Student: This site mixes greasy side chains with amides and acids across helices, strands and loops. How can a binder bury the former without leaving the latter short of partners? The target is the negative regulator of genetic competence, sporulation and motility from Lactonifactor, possibly just one domain.

Target: MKVEKINDSQFLWSLDKNDFVENQLKLQDFLLGTTKVQTLFQRALEMAEEDFQFQVEGYLLYCQLTEMSEEKVSFAITKKKQLAENQQLPENIIEPGQDLFLLYRFESLDDVIHASRILNGRVQVVNSLYQVDNQYYILADPDTDNEQQMNTCGIVWTEFAPLKAISRAQKAYMEEHHDCIIAEHAMETLAKL

Starting nanobody: QVQLVESGGGLVQAGGSLRLSCAASGSIFSINSMGWYRQAPGKQRELVAVISSDGDTDYADSVEGRSTISSDNAKNTVYLQLSSLKPEDTAVYYCNALEVINRPRAEWVVYWGQGTQVTVSS

In silico complex, binder last:
Amino acid sequence: MKVEKINDSQFLWSLDKNDFVENQLKLQDFLLGTTKVQTLFQRALEMAEEDFQFQVEGYLLYCQLTEMSEEKVSFAITKKKQLAENQQLPENIIEPGQDLFLLYRFESLDDVIHASRILNGRVQVVNSLYQVDNQYYILADPDTDNEQQMNTCGIVWTEFAPLKAISRAQKAYMEEHHDCIIAEHAMETLAKL
Amino acid sequence: QVQLVESGGGLVQAGGSLRLSCAASGSIFSINSMGWYRQAPGKQRELVAVISSDGDTDYADSVEGRSTISSDNAKNTVYLQLSSLKPEDTAVYYCNALEVINRPRAEWVVYWGQGTQVTVSS
């Protein structure tokens, strides 16, 4: 696994397929935050401290998934001063559920339909289907109120498609420049066909 | 806001035992794991033990067989029992906690305690 300094407050933590095999990891372990993932995260902190003096004492660490596929998982790790009395996350930290949307890239429409059948079309998360050239994308809005549903969808979707977190600006670009095949209820719509 | 309060550190003779405890308060979201780290003078901070909310545990090789991590989930408290202590175990011991903000997006916040000193005399 690798750690790469972004700036004095942030680093990128990356795991590849060799890390998954050596540590007996599945992609769902990262979504579930299992003990295996926690142990590797602590090793990543040790590496960052060793390699570029990333000190964590007295800070809170905001960890956010940026990429997930069968080949790679990446996290952005941001340190902020730990607040003693009023634990507001600083405004320049990405807040939970804001400005990050989940984009799943499927190689074929058949794979999208297969995923919809596994979910049995009952998906409460807002999910839209886009076509860009020969590839199909499921764009999911965050839903912090239905964590179990999000976990179920994420596990199924990542079996077929690499995941990337995108900004609101990237989402708006996609909505403006690409064809939305099925808006908001793509999984449910495809399961009825 | 998670706040972590460590206790149970102190001076102990080699071969002795200590029990460290760490209480977490102020969590708005789920605490998915808690753990103990230590930093000896002039050394890097190292993992000692971690426990997840489902009771799964992991230990560093340096303390395996001499330590037990346990939790009281009702109190959001974690305990580290150290036995057969050696002068090499002398360090500041830090508690940490991982709060899951958004599980499907794997968004976490990690909090650290202020540390408790353990000194093992020969």

Tutor: Every structure and outcome here is predicted, and none is measured. Numbering runs sequentially along each chain, without an antibody scheme. Each design modifies the incumbent, the best so far, and its substitutions carry forward only if it ranks higher.

Student: What do S52T and D58R do in the binder's CDR2?

Tutor: The design ranks lower, with no reliable pose. Originally, S52 and D58 hydrogen-bond to the target's T35 and T39. A long cation may be a poor replacement for that short acid, but either substitution could be responsible.

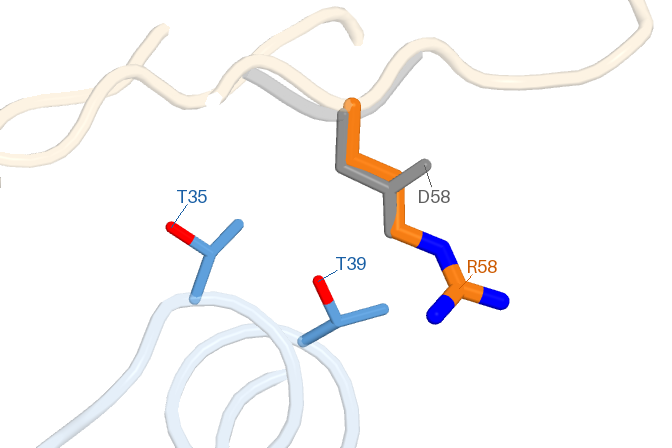
D58R overlaid on the earlier pose near target T35 and T39, with the old side chain gray, the new one orange and target residues blue. The close-ups each come from a single predicted structure, whose polar contacts are dashed; the text goes by what most predictions agree on, which may be fewer bonds.

Student: And S52T with R103F, in CDR3?

Tutor: Predicted binding is weaker, and the placement is uncertain. R103 forms a salt bridge with target E147 and a hydrogen bond to the L32 backbone, which phenylalanine cannot do. However, S52T appears in both designs, so it remains a suspect.

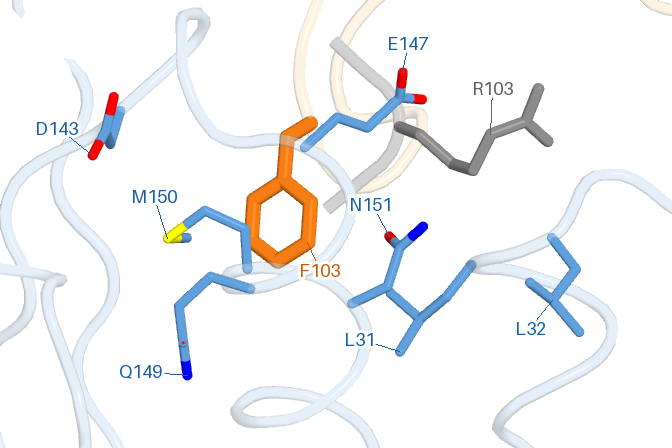
R103F overlaid on the earlier pose near target L32, E147 and N151.

Student: What about N32W in CDR1 with R105I in CDR3?

Tutor: That scores level with the incumbent. W32 retains the hydrogen bond to the target's G33 backbone, adds one to L32 and lies against both. I105 still touches target L100 and L102 but loses arginine's backbone hydrogen bond and its contact with P142. Gains and losses may cancel.

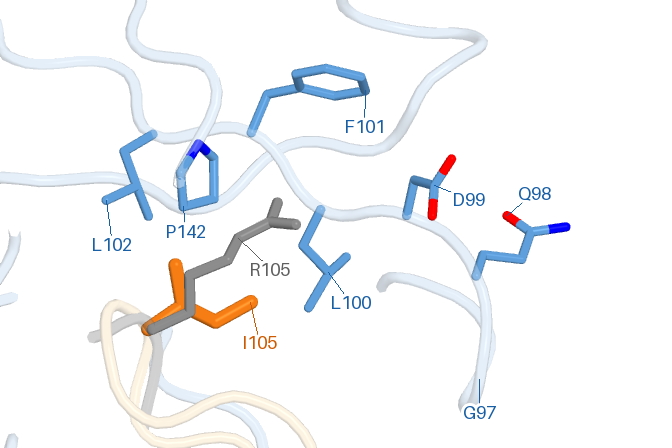
R105I near target L100, L102 and P142.

Student: How do A106S and V109L fare in CDR3?

Tutor: The ranking is essentially unchanged. S106 gains a backbone hydrogen bond with target L65 but gives up alanine's contact with F75. L109 rests on target L60 and Y62 just as valine does, so its extra carbon finds no new partner.

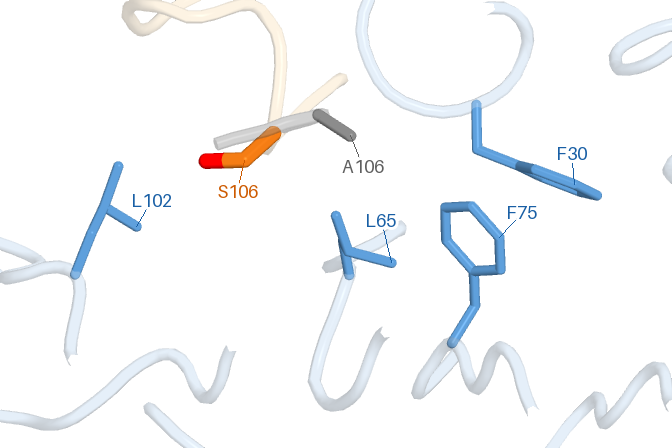
A106S near target L65 and F75.

Student: What happens with N102L, also in CDR3?

Tutor: It scores below the incumbent and has no dependable pose. N102 only grazes target T144, so the contacts do not explain this. The loop may prefer a small polar residue here.

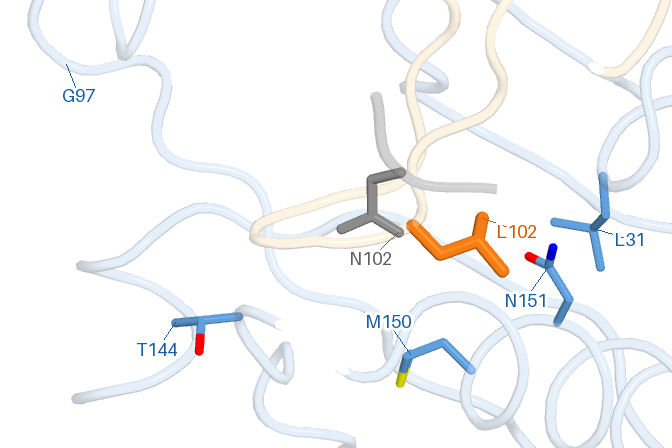
N102L near target T144, M150 and N151.

Student: And L98T, at the base of that loop?

Tutor: Predicted binding is about the same. Threonine keeps leucine's contact with target Q38 and adds a hydrogen bond to it, while binder S33 loses its own. Q38 seems simply to change partners.

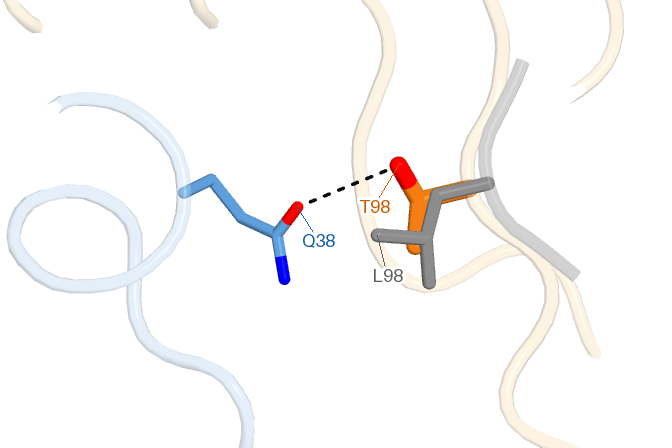
L98T beside target Q38.

Student: What if L98Y comes with A106L?

Tutor: The design ranks higher and becomes the incumbent. The pose shifts, and Y98 extends beyond target Q38 to G33 and V37, hydrogen-bonding to the F30 backbone. L106 adds target L31 to alanine's contacts with L65 and F75. Fuller hydrophobic packing and a new polar anchor could both help, but their effects cannot be separated.

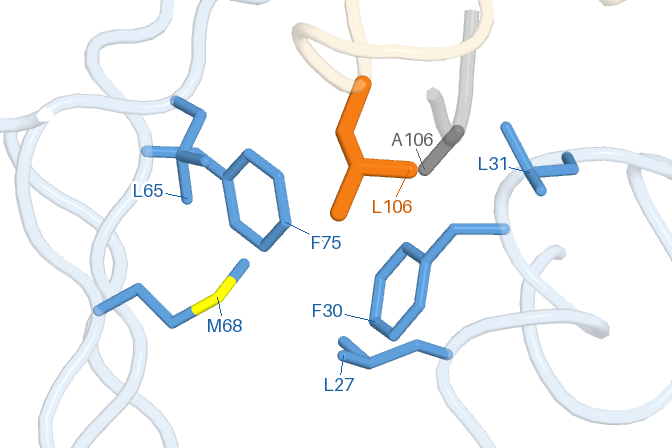
A106L among target L31, L65 and F75.

Student: What does W108E do in CDR3?

Tutor: Predicted binding is far weaker, and no trustworthy pose emerges. W108 sits among target W13, F30, C63 and F75, pairing its backbone with C63. Putting a carboxylate in that oily pocket probably costs hydration and offers little in return.

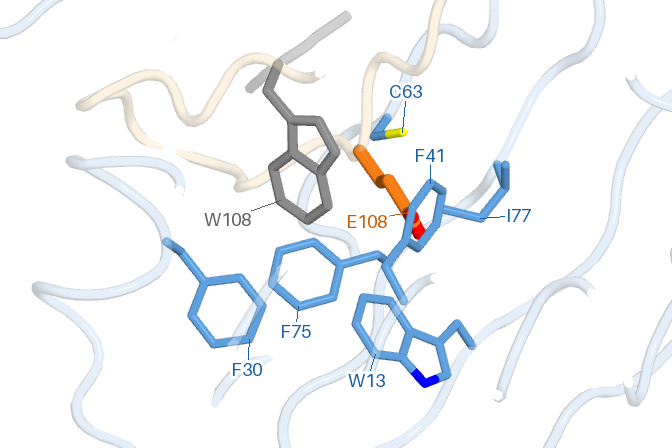
W108E overlaid on the earlier pose near target W13, F30 and F75.

Student: And W108G, which carries no charge?

Tutor: It also ranks far lower, again without a settled pose. Glycine would leave the pocket empty and loosen the backbone. Together, these designs suggest that the large ring itself matters, beyond the need to keep charge out.

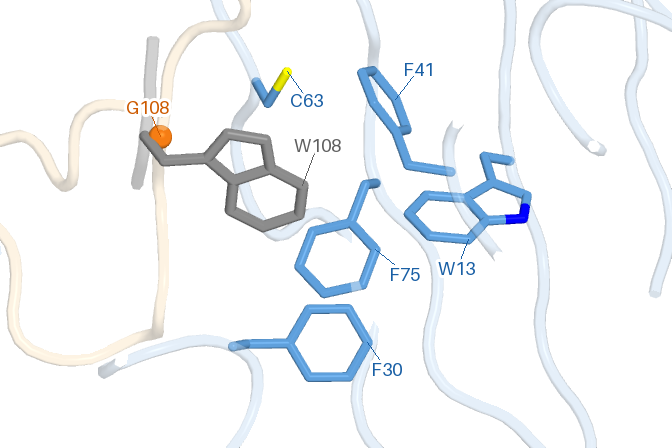
W108G overlaid on the earlier pose near target W13, C63 and F75.

Student: How does P104K fare in the same loop?

Tutor: It scores above the incumbent and replaces it. Proline only brushes target L102 and L163. Lysine forms a salt bridge with target D141, touches T144 and makes a backbone hydrogen bond with L100. It supplies both a positive charge and the backbone NH that proline lacks, which plausibly explains the gain.

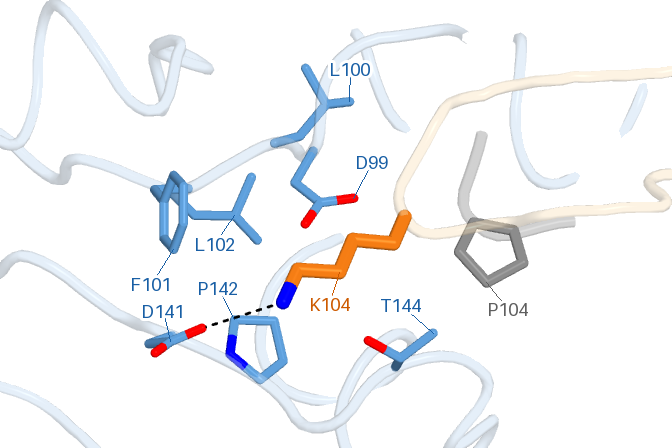
P104K near target L100, D141 and T144.

Student: What about E107G, in CDR3?

Tutor: That ranks far lower. E107 hydrogen-bonds to target Y62 and lies against Q64, whereas glycine scarcely reaches C63 and Q64. The substitution probably both removes a grip on this target strand and makes the facing binder segment too flexible.

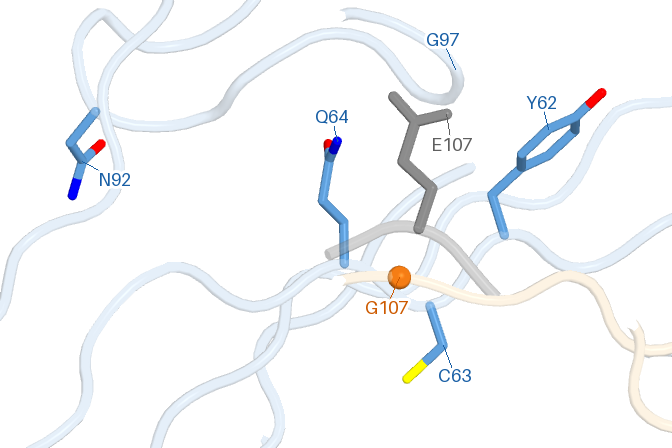
E107G beside target Y62, C63 and Q64.

Student: And N102D together with R105N?

Tutor: The ranking barely moves, although the pose does. Binder position 102, previously without a lasting contact, now hydrogen-bonds to target N134. N105 abandons arginine's contacts with target G97, Q98 and D99 and only skims L65. This looks like an even exchange, so the incumbent stays.

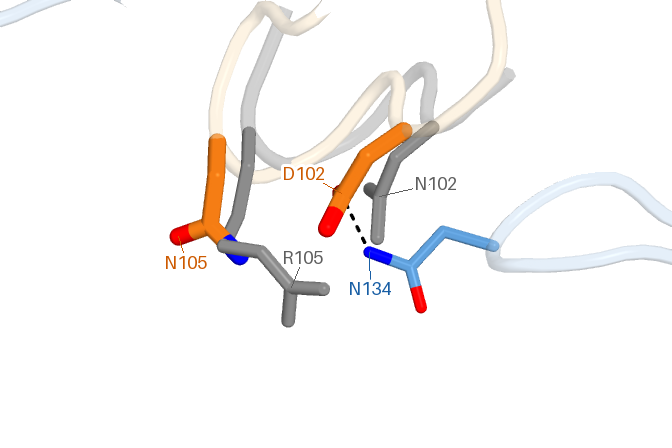
R105N and N102D with target N134, the old binder overlaid on the new pose.

Student: What comes of Y111D, at the end of CDR3?

Tutor: Predicted binding is much weaker. Tyrosine covers target L60, which aspartate hardly reaches, and the binder's N-terminal contacts with target L83 and E85 also disappear. A short, charged side chain is probably a poor cover for leucine.

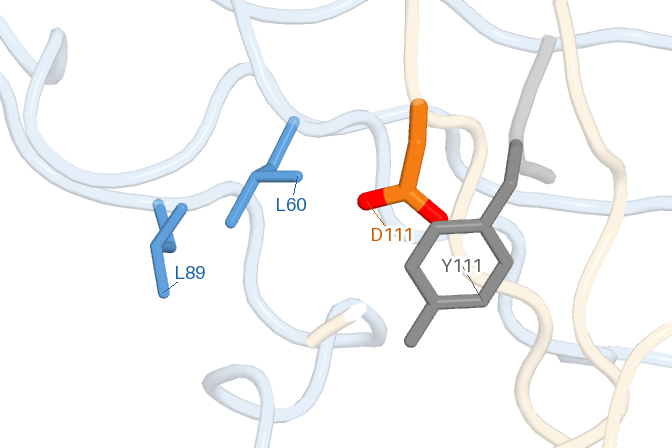
Y111D near target L60 and L89.

Student: And F29L in CDR1?

Tutor: It ranks alongside the incumbent. Neither side chain touches the target consistently. Binder Q1's hydrogen bond to target L83 and Q3's contact with E85 vanish here too, suggesting that those peripheral contacts count for little.

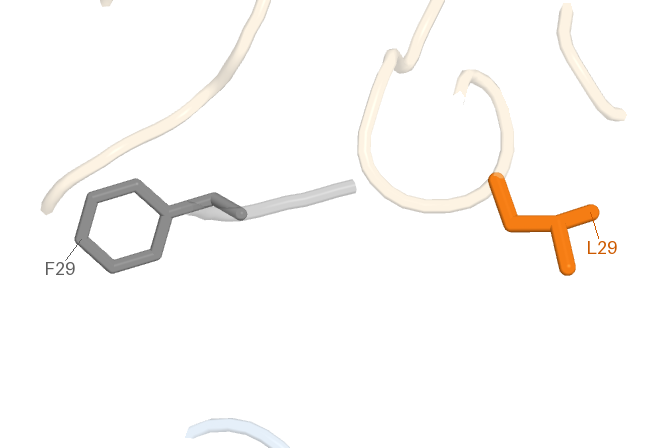
F29L with the old binder overlaid on the new pose and no target residue close enough to draw.

Student: What about V50G in CDR2 with Y98F?

Tutor: The pair scores far below the incumbent. Glycine loses valine's packing against target T35 and Q38. F98 touches target Q38 and F41 but, lacking the hydroxyl, loses the bond to the F30 backbone, along with contacts at G33 and V37. Either loss could account for the drop.

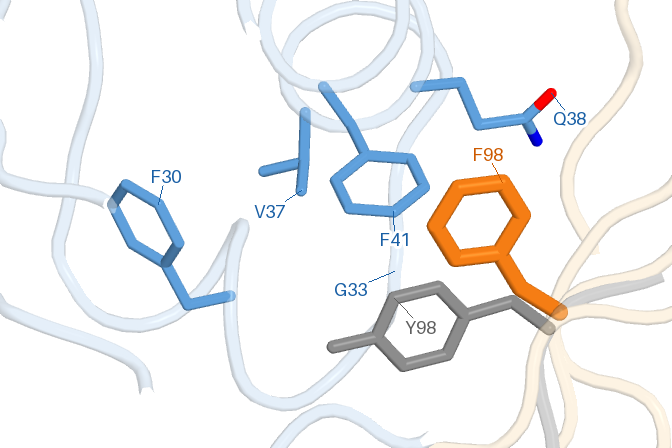
Y98F near target F30, Q38 and F41.

Student: How does E99R do, in CDR3?

Tutor: It ranks far higher and becomes the incumbent. Neither residue makes a persistent target contact, so direct contacts do not explain it. Nearby, binder R103 and K104 gain packing against target P142, and R103 hydrogen-bonds to N151. The charge reversal may suit this acidic target or help settle the loop.

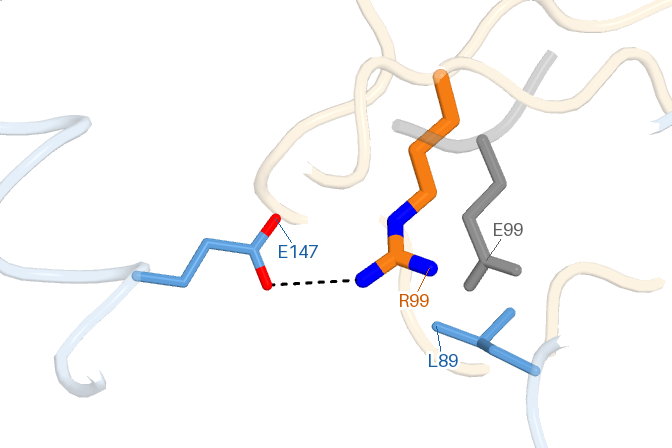
E99R with target L89 and E147.

Student: And Y98P?

Tutor: Predicted binding is far weaker. Proline keeps only the contact with target Q38, losing G33, V37 and the F30 hydrogen bond. Binder V100 and R103 also let go of target L31, so proline may distort the loop as well as remove tyrosine's reach.

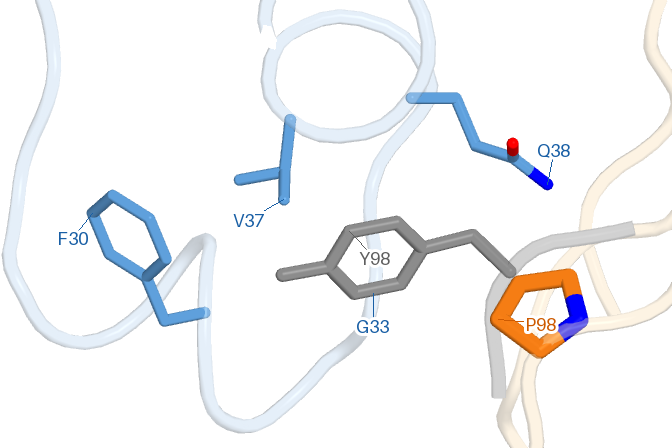
Y98P near target F30, V37 and Q38.

Student: What does S52G do?

Tutor: It scores about even with the incumbent. By now, S52 makes only glancing contact with target G33 and T35, and glycine still grazes T35. The hydroxyl appears dispensable in this pose.

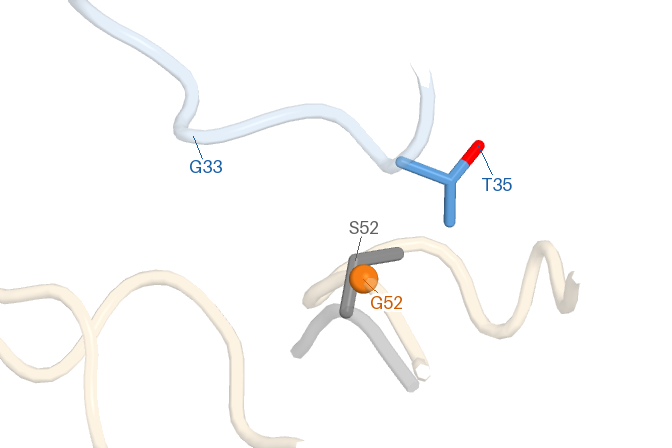
S52G near target G33 and T35.

Student: Which design is best overall?

Tutor: The one carrying L98Y, E99R, P104K and A106L. It ranks far above the start, and its interface is predicted with confidence.

Final nanobody: QVQLVESGGGLVQAGGSLRLSCAASGSIFSINSMGWYRQAPGKQRELVAVISSDGDTDYADSVEGRSTISSDNAKNTVYLQLSSLKPEDTAVYYCNAYRVINRKRLEWVVYWGQGTQVTVSS

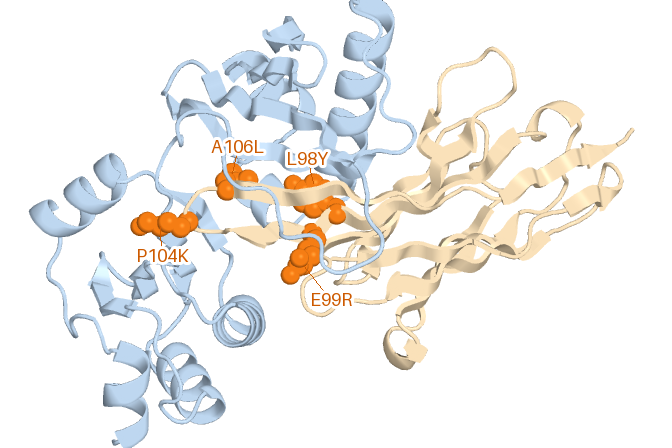
The final complex, with the target pale blue, the binder pale orange and side chains that differ from the start as orange spheres.

Student: So what does this target want from a binder?

Tutor: The predictions favor a CDR3 that pairs its backbone with target L61, C63 and L65 while covering the surrounding hydrophobic surface. That means a large aromatic at binder position 108, a side chain like glutamate at 107 to hydrogen-bond with target Y62, and a ring at 111 over target L60. They also favor tyrosine at 98, reaching the target's F30 backbone, together with leucine at 106 among target L31, L65 and F75.

Positive charge is favored at binder position 104, beside target D141, and at 99, even without a direct partner. Binder positions 29 and, in paired designs, 32, 105 and 109 appear more tolerant, while 52 accepts glycine.

The predictions argue against acids at 108 or 111, glycine at 107 or 108, proline at 98 and leucine at 102. They also disfavor V50G with Y98F, and S52T with either D58R or R103F, though the individual effects remain unresolved.